The target is a cyclic nucleotide-binding domain-containing protein from Bacteroidota.

Target sequence: MENSLPLFLQQLKPLPTEDMQQINAAFEVKYFSEGEYLFKAGGVCHHMFFIVDGVLRIMAANEKGNQITYFFLKAGQLCTILKSFNEGIIAHESIQAACDVQVVVIGKHRLEELYLAFPYLKEMITQASQNTLLAKISTRNAYRGLDSAERYKLFMEQQSYIAQRVSLTDIASYLGITPQSLSRIRKNIR

Starting minibinder sequence: MSRARRLTRRIRRETRRLKRLARRARTSKEYSRLIKAAIAVHFKARALLQYVIRNGGGDEELRRALNELKEALVSIALELIKRD

In silico complex, binder last:
Amino acid sequence: MENSLPLFLQQLKPLPTEDMQQINAAFEVKYFSEGEYLFKAGGVCHHMFFIVDGVLRIMAANEKGNQITYFFLKAGQLCTILKSFNEGIIAHESIQAACDVQVVVIGKHRLEELYLAFPYLKEMITQASQNTLLAKISTRNAYRGLDSAERYKLFMEQQSYIAQRVSLTDIASYLGITPQSLSRIRKNIR
Amino acid sequence: MSRARRLTRRIRRETRRLKRLARRARTSKEYSRLIKAAIAVHFKARALLQYVIRNGGGDEELRRALNELKEALVSIALELIKRD
Repeated sequence: MENSLPLFLQQLKPLPTEDMQQINAAFEVKYFSEGEYLFKAGGVCHHMFFIVDGVLRIMAANEKGNQITYFFLKAGQLCTILKSFNEGIIAHESIQAACDVQVVVIGKHRLEELYLAFPYLKEMITQASQNTLLAKISTRNAYRGLDSAERYKLFMEQQSYIAQRVSLTDIASYLGITPQSLSRIRKNIR
Repeated sequence: MSRARRLTRRIRRETRRLKRLARRARTSKEYSRLIKAAIAVHFKARALLQYVIRNGGGDEELRRALNELKEALVSIALELIKRD
């Protein structure tokens, strides 16, 4: 899979070729298999990921140990625990590969060096991250007035890239329905 | 008073209102309505911020107010997710 980070940045703002090359070179390619953690809750998240291919999820365990999926992020999106990354606060969320993924990774210190070298970059990354987060919140909020079957139908219509790549268990966790209910819903729709 | 200052004050007022209503909200419908309204205010304010920047103005207070609104939205949204 070709690294799509330059295309993403160019869509945000046309950049000089030399700047793009330097920015892109600061990111390291990494691969994660389904189920691997890119970051585990309990510490500070020091990295930002750009997803070249696949799906990540941001999730947390409740006090009973049940996993709750807050958001999926897909190819073409930036991913981190924003409050932890930006402010150094201990994160209660984890980042996990919801399928096999290819990412490019940058550490916070290295990203801050880029911000000094390319002052326009901080606003670009900040706005892109905020817009993605608000879009994910808006998407999840739309499910709140829907019954379980309607939630699944809307998810399949609006998030098909994710739906095709992640487990039914993770989908159920995200939609706030049991795996058993989801299994019944899938049978009835077909 | 500049457009940026007026918008900053409006955003901070809406952020305080959002937090107050969220503490009183008892149903998912009430929370959903608050989240929709706050998101709409945020995107409108961002459009105005971009206009201000293109016309030679930068305003750190406006940017900070937008971030405060976003953080309040995220906190409320995560709280609702935990209740589901």

Every structure and binding outcome described here came from computation, and none was measured in an experiment.

The first variant carried Leu78Asn, in helix 3 of the binder, where the leucine rested against target Tyr70 and Phe71. Relative to the starting design, which served as the first reference, the mutation was predicted to destabilize the complex severely. No reliable bound arrangement emerged, and the leucine was kept. A small polar amide was probably a poor substitute for a hydrophobic side chain beside two aromatic rings.

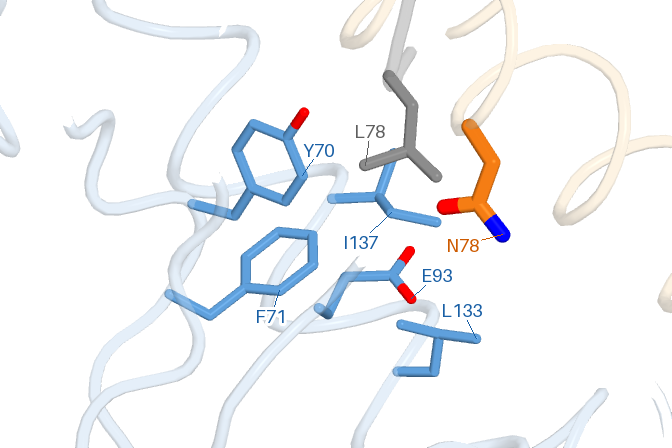
Leu78Asn is shown with the old side chain in gray, the new one in orange, and target Tyr70, Phe71, Leu133 and Ile137 in blue. Throughout, dashed lines are the polar contacts of just the one model drawn; the text counts only contacts that most of the models share.

Next came Leu49Asn + Leu80Glu. Binder Leu49, in helix 2, had no consistent partner, while Leu80, in helix 3, lay against target Arg144. The pair was predicted to stabilize the complex and became the reference. Glu80 formed a salt bridge with Arg144, and binder Ala77 gained a backbone hydrogen bond to the same arginine, although some contacts with target Phe71, Glu123 and Asn141 were lost. Asn49 remained unengaged. Charge pairing was the likelier source of the gain, but neither mutation was tested alone.

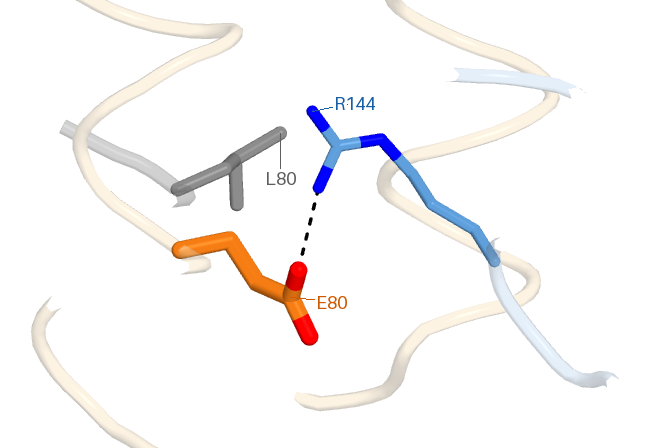
Leu80Glu is shown beside target Arg144.

Ile35Tyr + Ala77Gly altered both of these helices. Binder Ile35, in helix 2, touched target Asn141, and Ala77 sat against target Ile137 while hydrogen bonding to Arg144. A large destabilization was predicted, and the variant was dropped. The binder could not be placed with confidence, so there were no new contacts to read. Tyrosine may have been too bulky, or glycine may have removed packing and loosened the helix.

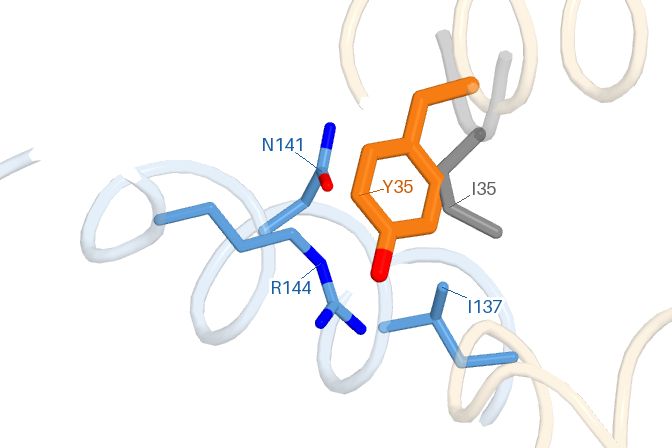
Ile35Tyr is overlaid on the reference pose near target Ile137, Asn141 and Arg144.

Glu80Leu + Ile81Glu changed neighbors in helix 3, where Glu80 paired with target Arg144 and Ile81 leaned on target Arg140. This combination was predicted to destabilize the complex strongly, leaving the reference in place. It yielded no trustworthy pose. Leucine at position 80 had been compatible with a bound pose in the starting design, so suspicion fell on the charge at position 81, though losing the salt bridge could have contributed.

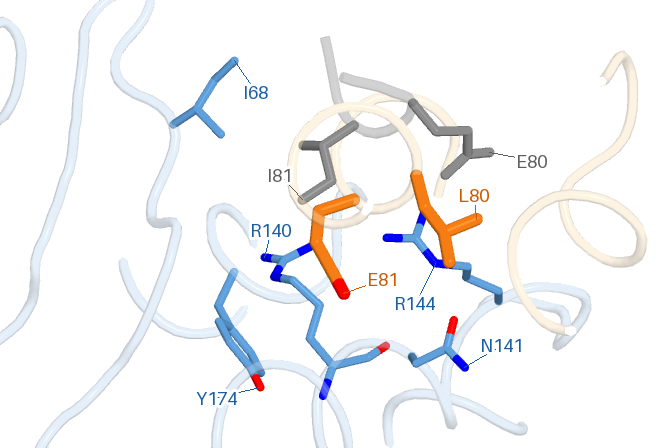
Glu80Leu + Ile81Glu is overlaid on the reference pose with target Ile68, Arg140 and Arg144.

In Gln50His + Ile76Leu, the helix 2 glutamine had only grazed target Glu123 and Gln127, and the helix 3 isoleucine had no regular target contact. The prediction was a much less stable complex, so neither mutation was retained. Neither new side chain engaged the target consistently. Binder Lys70 gained contact with target Leu134, and binder Ala77 lost its hydrogen bond to target Arg144. These modest changes did not explain the size of the effect.

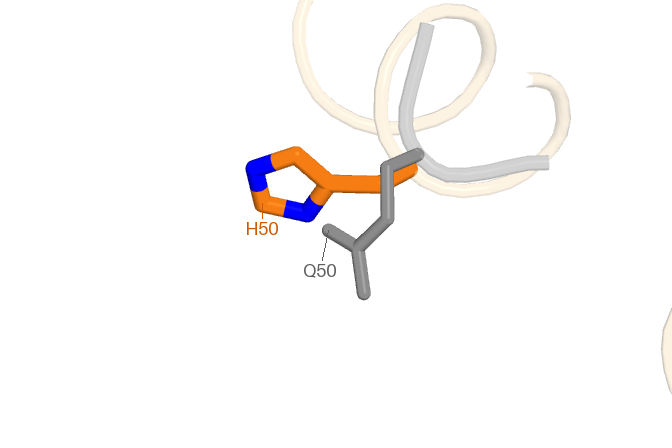
Gln50His is shown with the reference binder overlaid on the variant's pose.

Lys70Met replaced a helix 3 lysine that only brushed target Leu133. It was predicted to stabilize the complex, and this variant took over as the reference. Methionine settled against target Gln130, Leu133 and Leu134, suggesting that a flexible, uncharged chain suited this largely hydrophobic patch better than one ending in a charge. Elsewhere, binder Tyr31 reached target Arg144, and binder Ser32 and Leu78 recovered contacts with target Asn141 and Phe71, respectively, while some other packing lapsed.

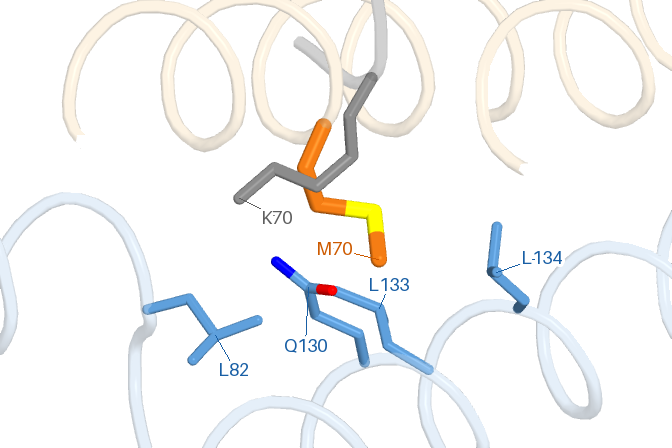
Lys70Met is shown among target Leu82, Gln130, Leu133 and Leu134.

Near the end of helix 3, Lys82Ile changed a residue that lay against target Tyr70. Predicted stability stayed about the same, and so the reference stood. Isoleucine touched the same ring, perhaps supplying the nonpolar surface that the lysine's carbon chain had already provided.

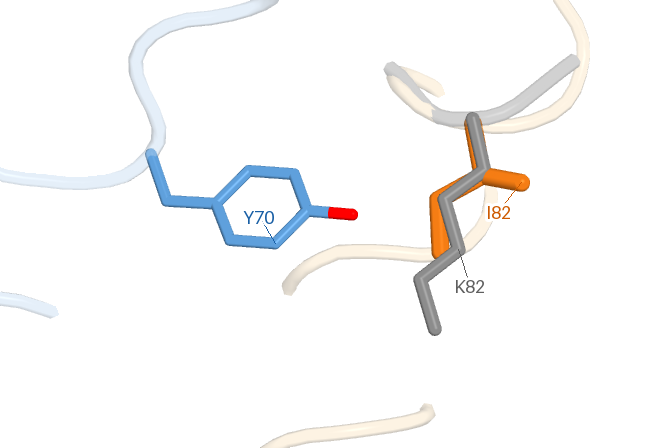
Lys82Ile is shown next to target Tyr70.

Lys82Met put a longer hydrophobic side chain at that same contact with target Tyr70. The complex was predicted to be neither stabilized nor destabilized appreciably, and lysine stayed. Methionine reached target Ala60 and Asn62 as well as Tyr70, but binder Ser32 lost a hydrogen bond to target Asn141 and binder Arg46 lost its packing against target Gln127. The gains and losses may have canceled.

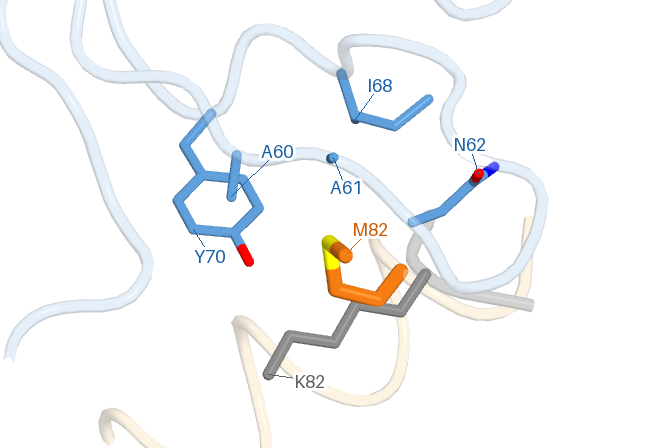
Lys82Met is shown with target Ala60, Asn62, Ile68 and Tyr70.

The following variant combined Tyr31Arg + Arg63Leu. Binder Tyr31, in helix 2, rested on target Arg144, whereas Arg63, in helix 3, had no steady partner in this reference. Together they were predicted to destabilize the complex greatly and were discarded. The binder shifted on the target, Arg31 held no lasting contact, and Leu63 only skimmed target Gln127. Repulsion between the new arginine and Arg144 was plausible, but its effect could not be separated from that of the second mutation.

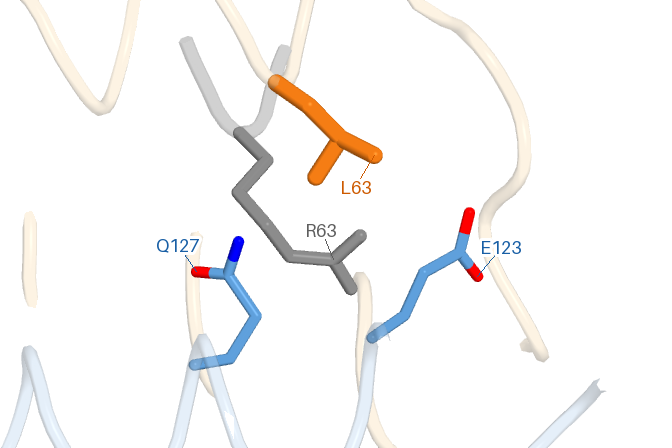
Arg63Leu is shown near target Glu123 and Gln127, with the reference binder overlaid on the variant's pose.

Arg46Gln shortened a helix 2 residue that touched target Gln127 and hydrogen bonded to target Asn131. A more stable complex was predicted, making this the new reference. Glutamine kept the bond to Asn131, and binder Gln50 now hydrogen bonded to Gln127. Binder Ile39 and Ile53 also met target Ser138 and Glu123, respectively. The smaller, neutral side chain may have let helix 2 sit more closely along the target.

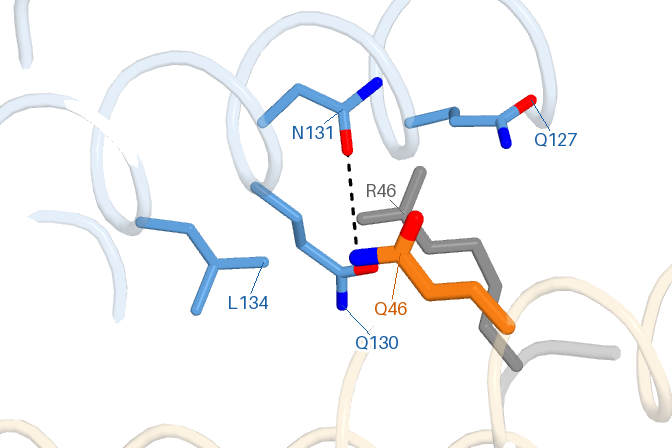
Arg46Gln is shown with target Gln127, Gln130, Asn131 and Leu134.

Farther along helix 2, Ile53Arg replaced the isoleucine lying against target Glu123. It left predicted stability essentially unchanged and was not adopted. The arginine formed a salt bridge with Glu123, but charged groups give up favorable interactions with water when they pair, which may have offset the benefit.

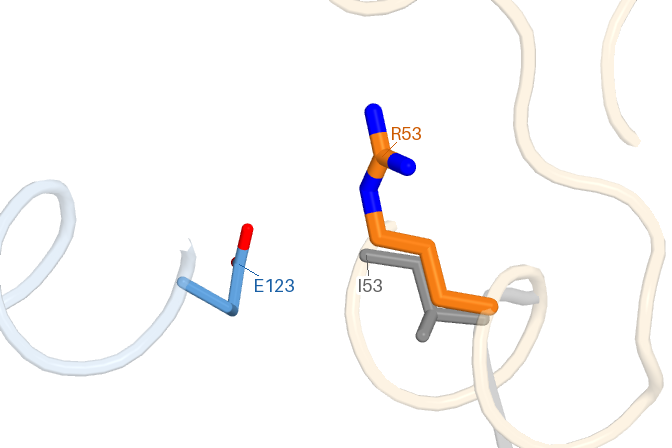
Ile53Arg is shown beside target Glu123.

Leu73Tyr enlarged a helix 3 residue in light contact with target Leu134 and Ile137. The mutation was predicted to destabilize the complex sharply, and leucine was retained. Tyrosine pressed more fully against both residues, and binder Val74 gained contact with Ile137, so the contacts alone did not account for the loss. The ring may have crowded the binder's helices or buried its hydroxyl without a partner.

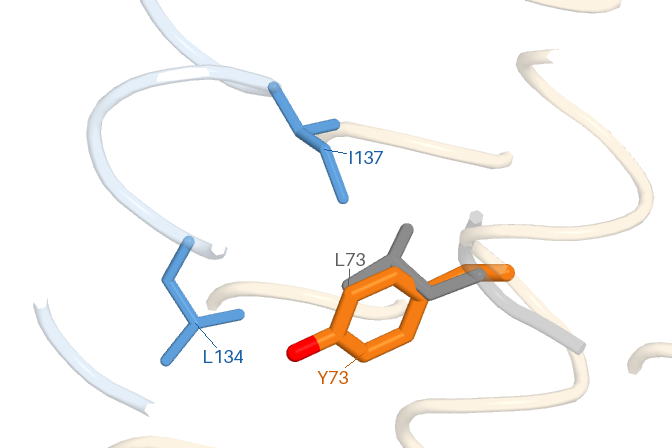
Leu73Tyr is shown with target Leu134 and Ile137.

Gly56Ala + Arg63Ile involved a binder loop glycine with no stable target contact and the helix 3 arginine, which by now formed a salt bridge with target Glu123 while lying against the like-charged target Lys122. Destabilization was predicted, and the reference held. Neither new residue kept a contact with the target. Losing the salt bridge may have outweighed any relief from repulsion, although alanine could also have strained the loop.

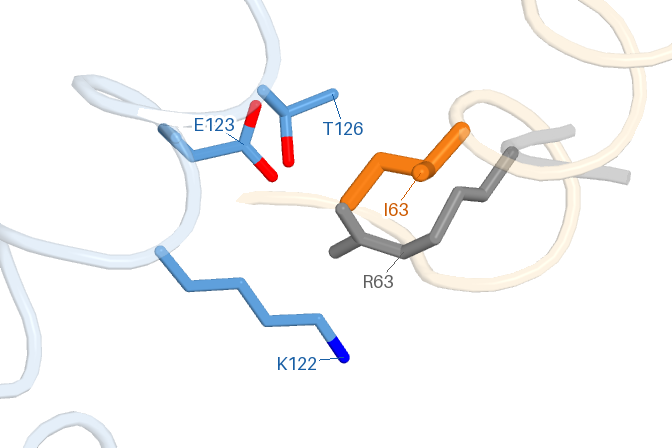
Arg63Ile is shown near target Lys122, Glu123 and Thr126.

Asn67Ser trimmed a helix 3 residue that hydrogen bonded to target Glu87 and Gln130. The predicted effect on the complex was roughly neutral, so asparagine remained. Serine kept the bond to Glu87, while binder Gln46 picked up one to Gln130, possibly compensating for the shorter reach.

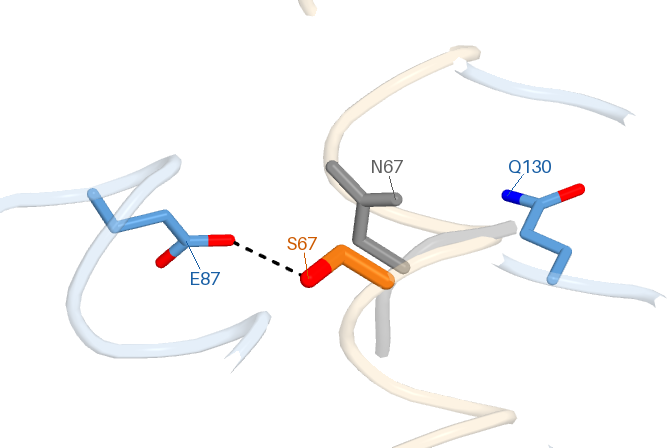
Asn67Ser is shown with target Glu87 and Gln130.

In Ser32Trp + Lys82Leu, the helix 2 serine had hydrogen bonded to target Asn141 and touched target Arg144, and the lysine had rested on target Tyr70. This variant was predicted to destabilize the complex and was set aside. Tryptophan touched both of the serine's partners but made neither hydrogen bond to Asn141, and leucine spread across target Asn62, Ile68 and Tyr70. Despite some gains elsewhere, backbone hydrogen bonds from binder Ala77 and Asp84 disappeared. Since other hydrophobic residues at position 82 had been neutral, tryptophan was the likelier cause, though it was not tested alone.

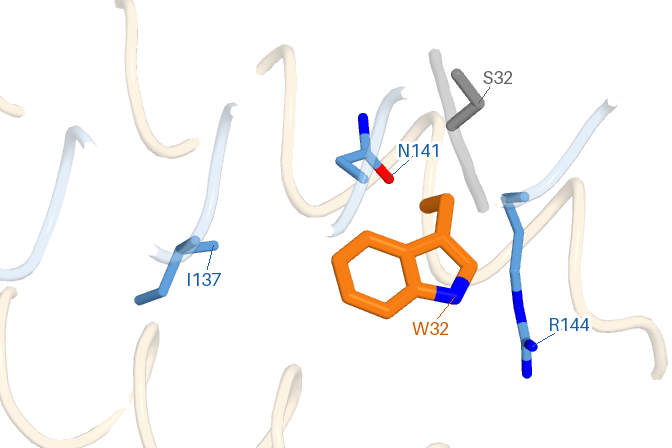
Ser32Trp is shown with target Ile137, Asn141 and Arg144.

The best design overall therefore carried Arg46Gln + Leu49Asn + Lys70Met + Leu80Glu, and it was predicted to form a far more stable complex than the starting design.

Final sequence: MSRARRLTRRIRRETRRLKRLARRARTSKEYSRLIKAAIAVHFKAQALNQYVIRNGGGDEELRRALNELMEALVSIALEEIKRD

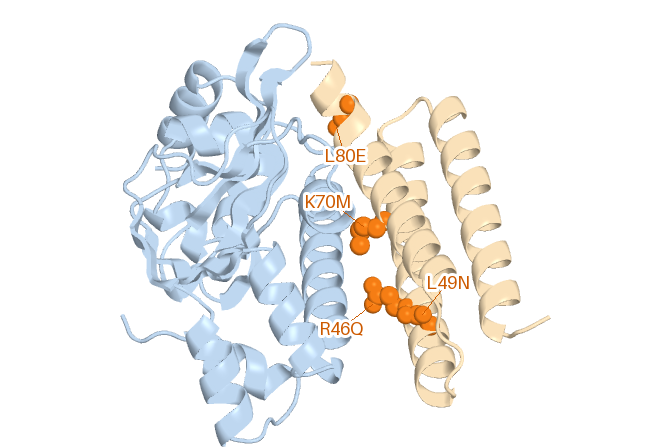
The final complex is shown with the target in pale blue, the binder in pale orange, and side chains that differ from the start as orange spheres.

For this target, the predictions favored a binder with a hydrophobic face on helix 3. Binder Met70, Val74 and Ala77 covered the patch formed by target Leu133, Leu134 and Ile137, binder Leu78 met target Tyr70 and Phe71, and binder Ile81 met target Ile68. At the edge of this face, the favored design placed an acidic residue at position 80 opposite target Arg144. Helix 2 added packing through Tyr31, Ile35, Ile39, His42 and Phe43, and used the neutral polar residues Ser32, Gln46 and Gln50 to hydrogen bond with target Asn141, Asn131 and Gln127, respectively. Binder positions 53, 67 and 82 tolerated the single substitutions tried, without a predicted gain.

The predictions argued most directly against a small polar residue at binder position 78 and a bulky aromatic one at 73. With less certainty, because the mutations came in pairs, they also disfavored a positive charge at 31, large rings at 32 or 35, glycine at 77, a negative charge at 81, hydrophobic replacements for Arg63, and Gln50His + Ile76Leu. Extra contacts alone did not reliably stabilize the modelled complex, and the favored side chains appeared to be those that matched the local chemistry while leaving room for their neighbors.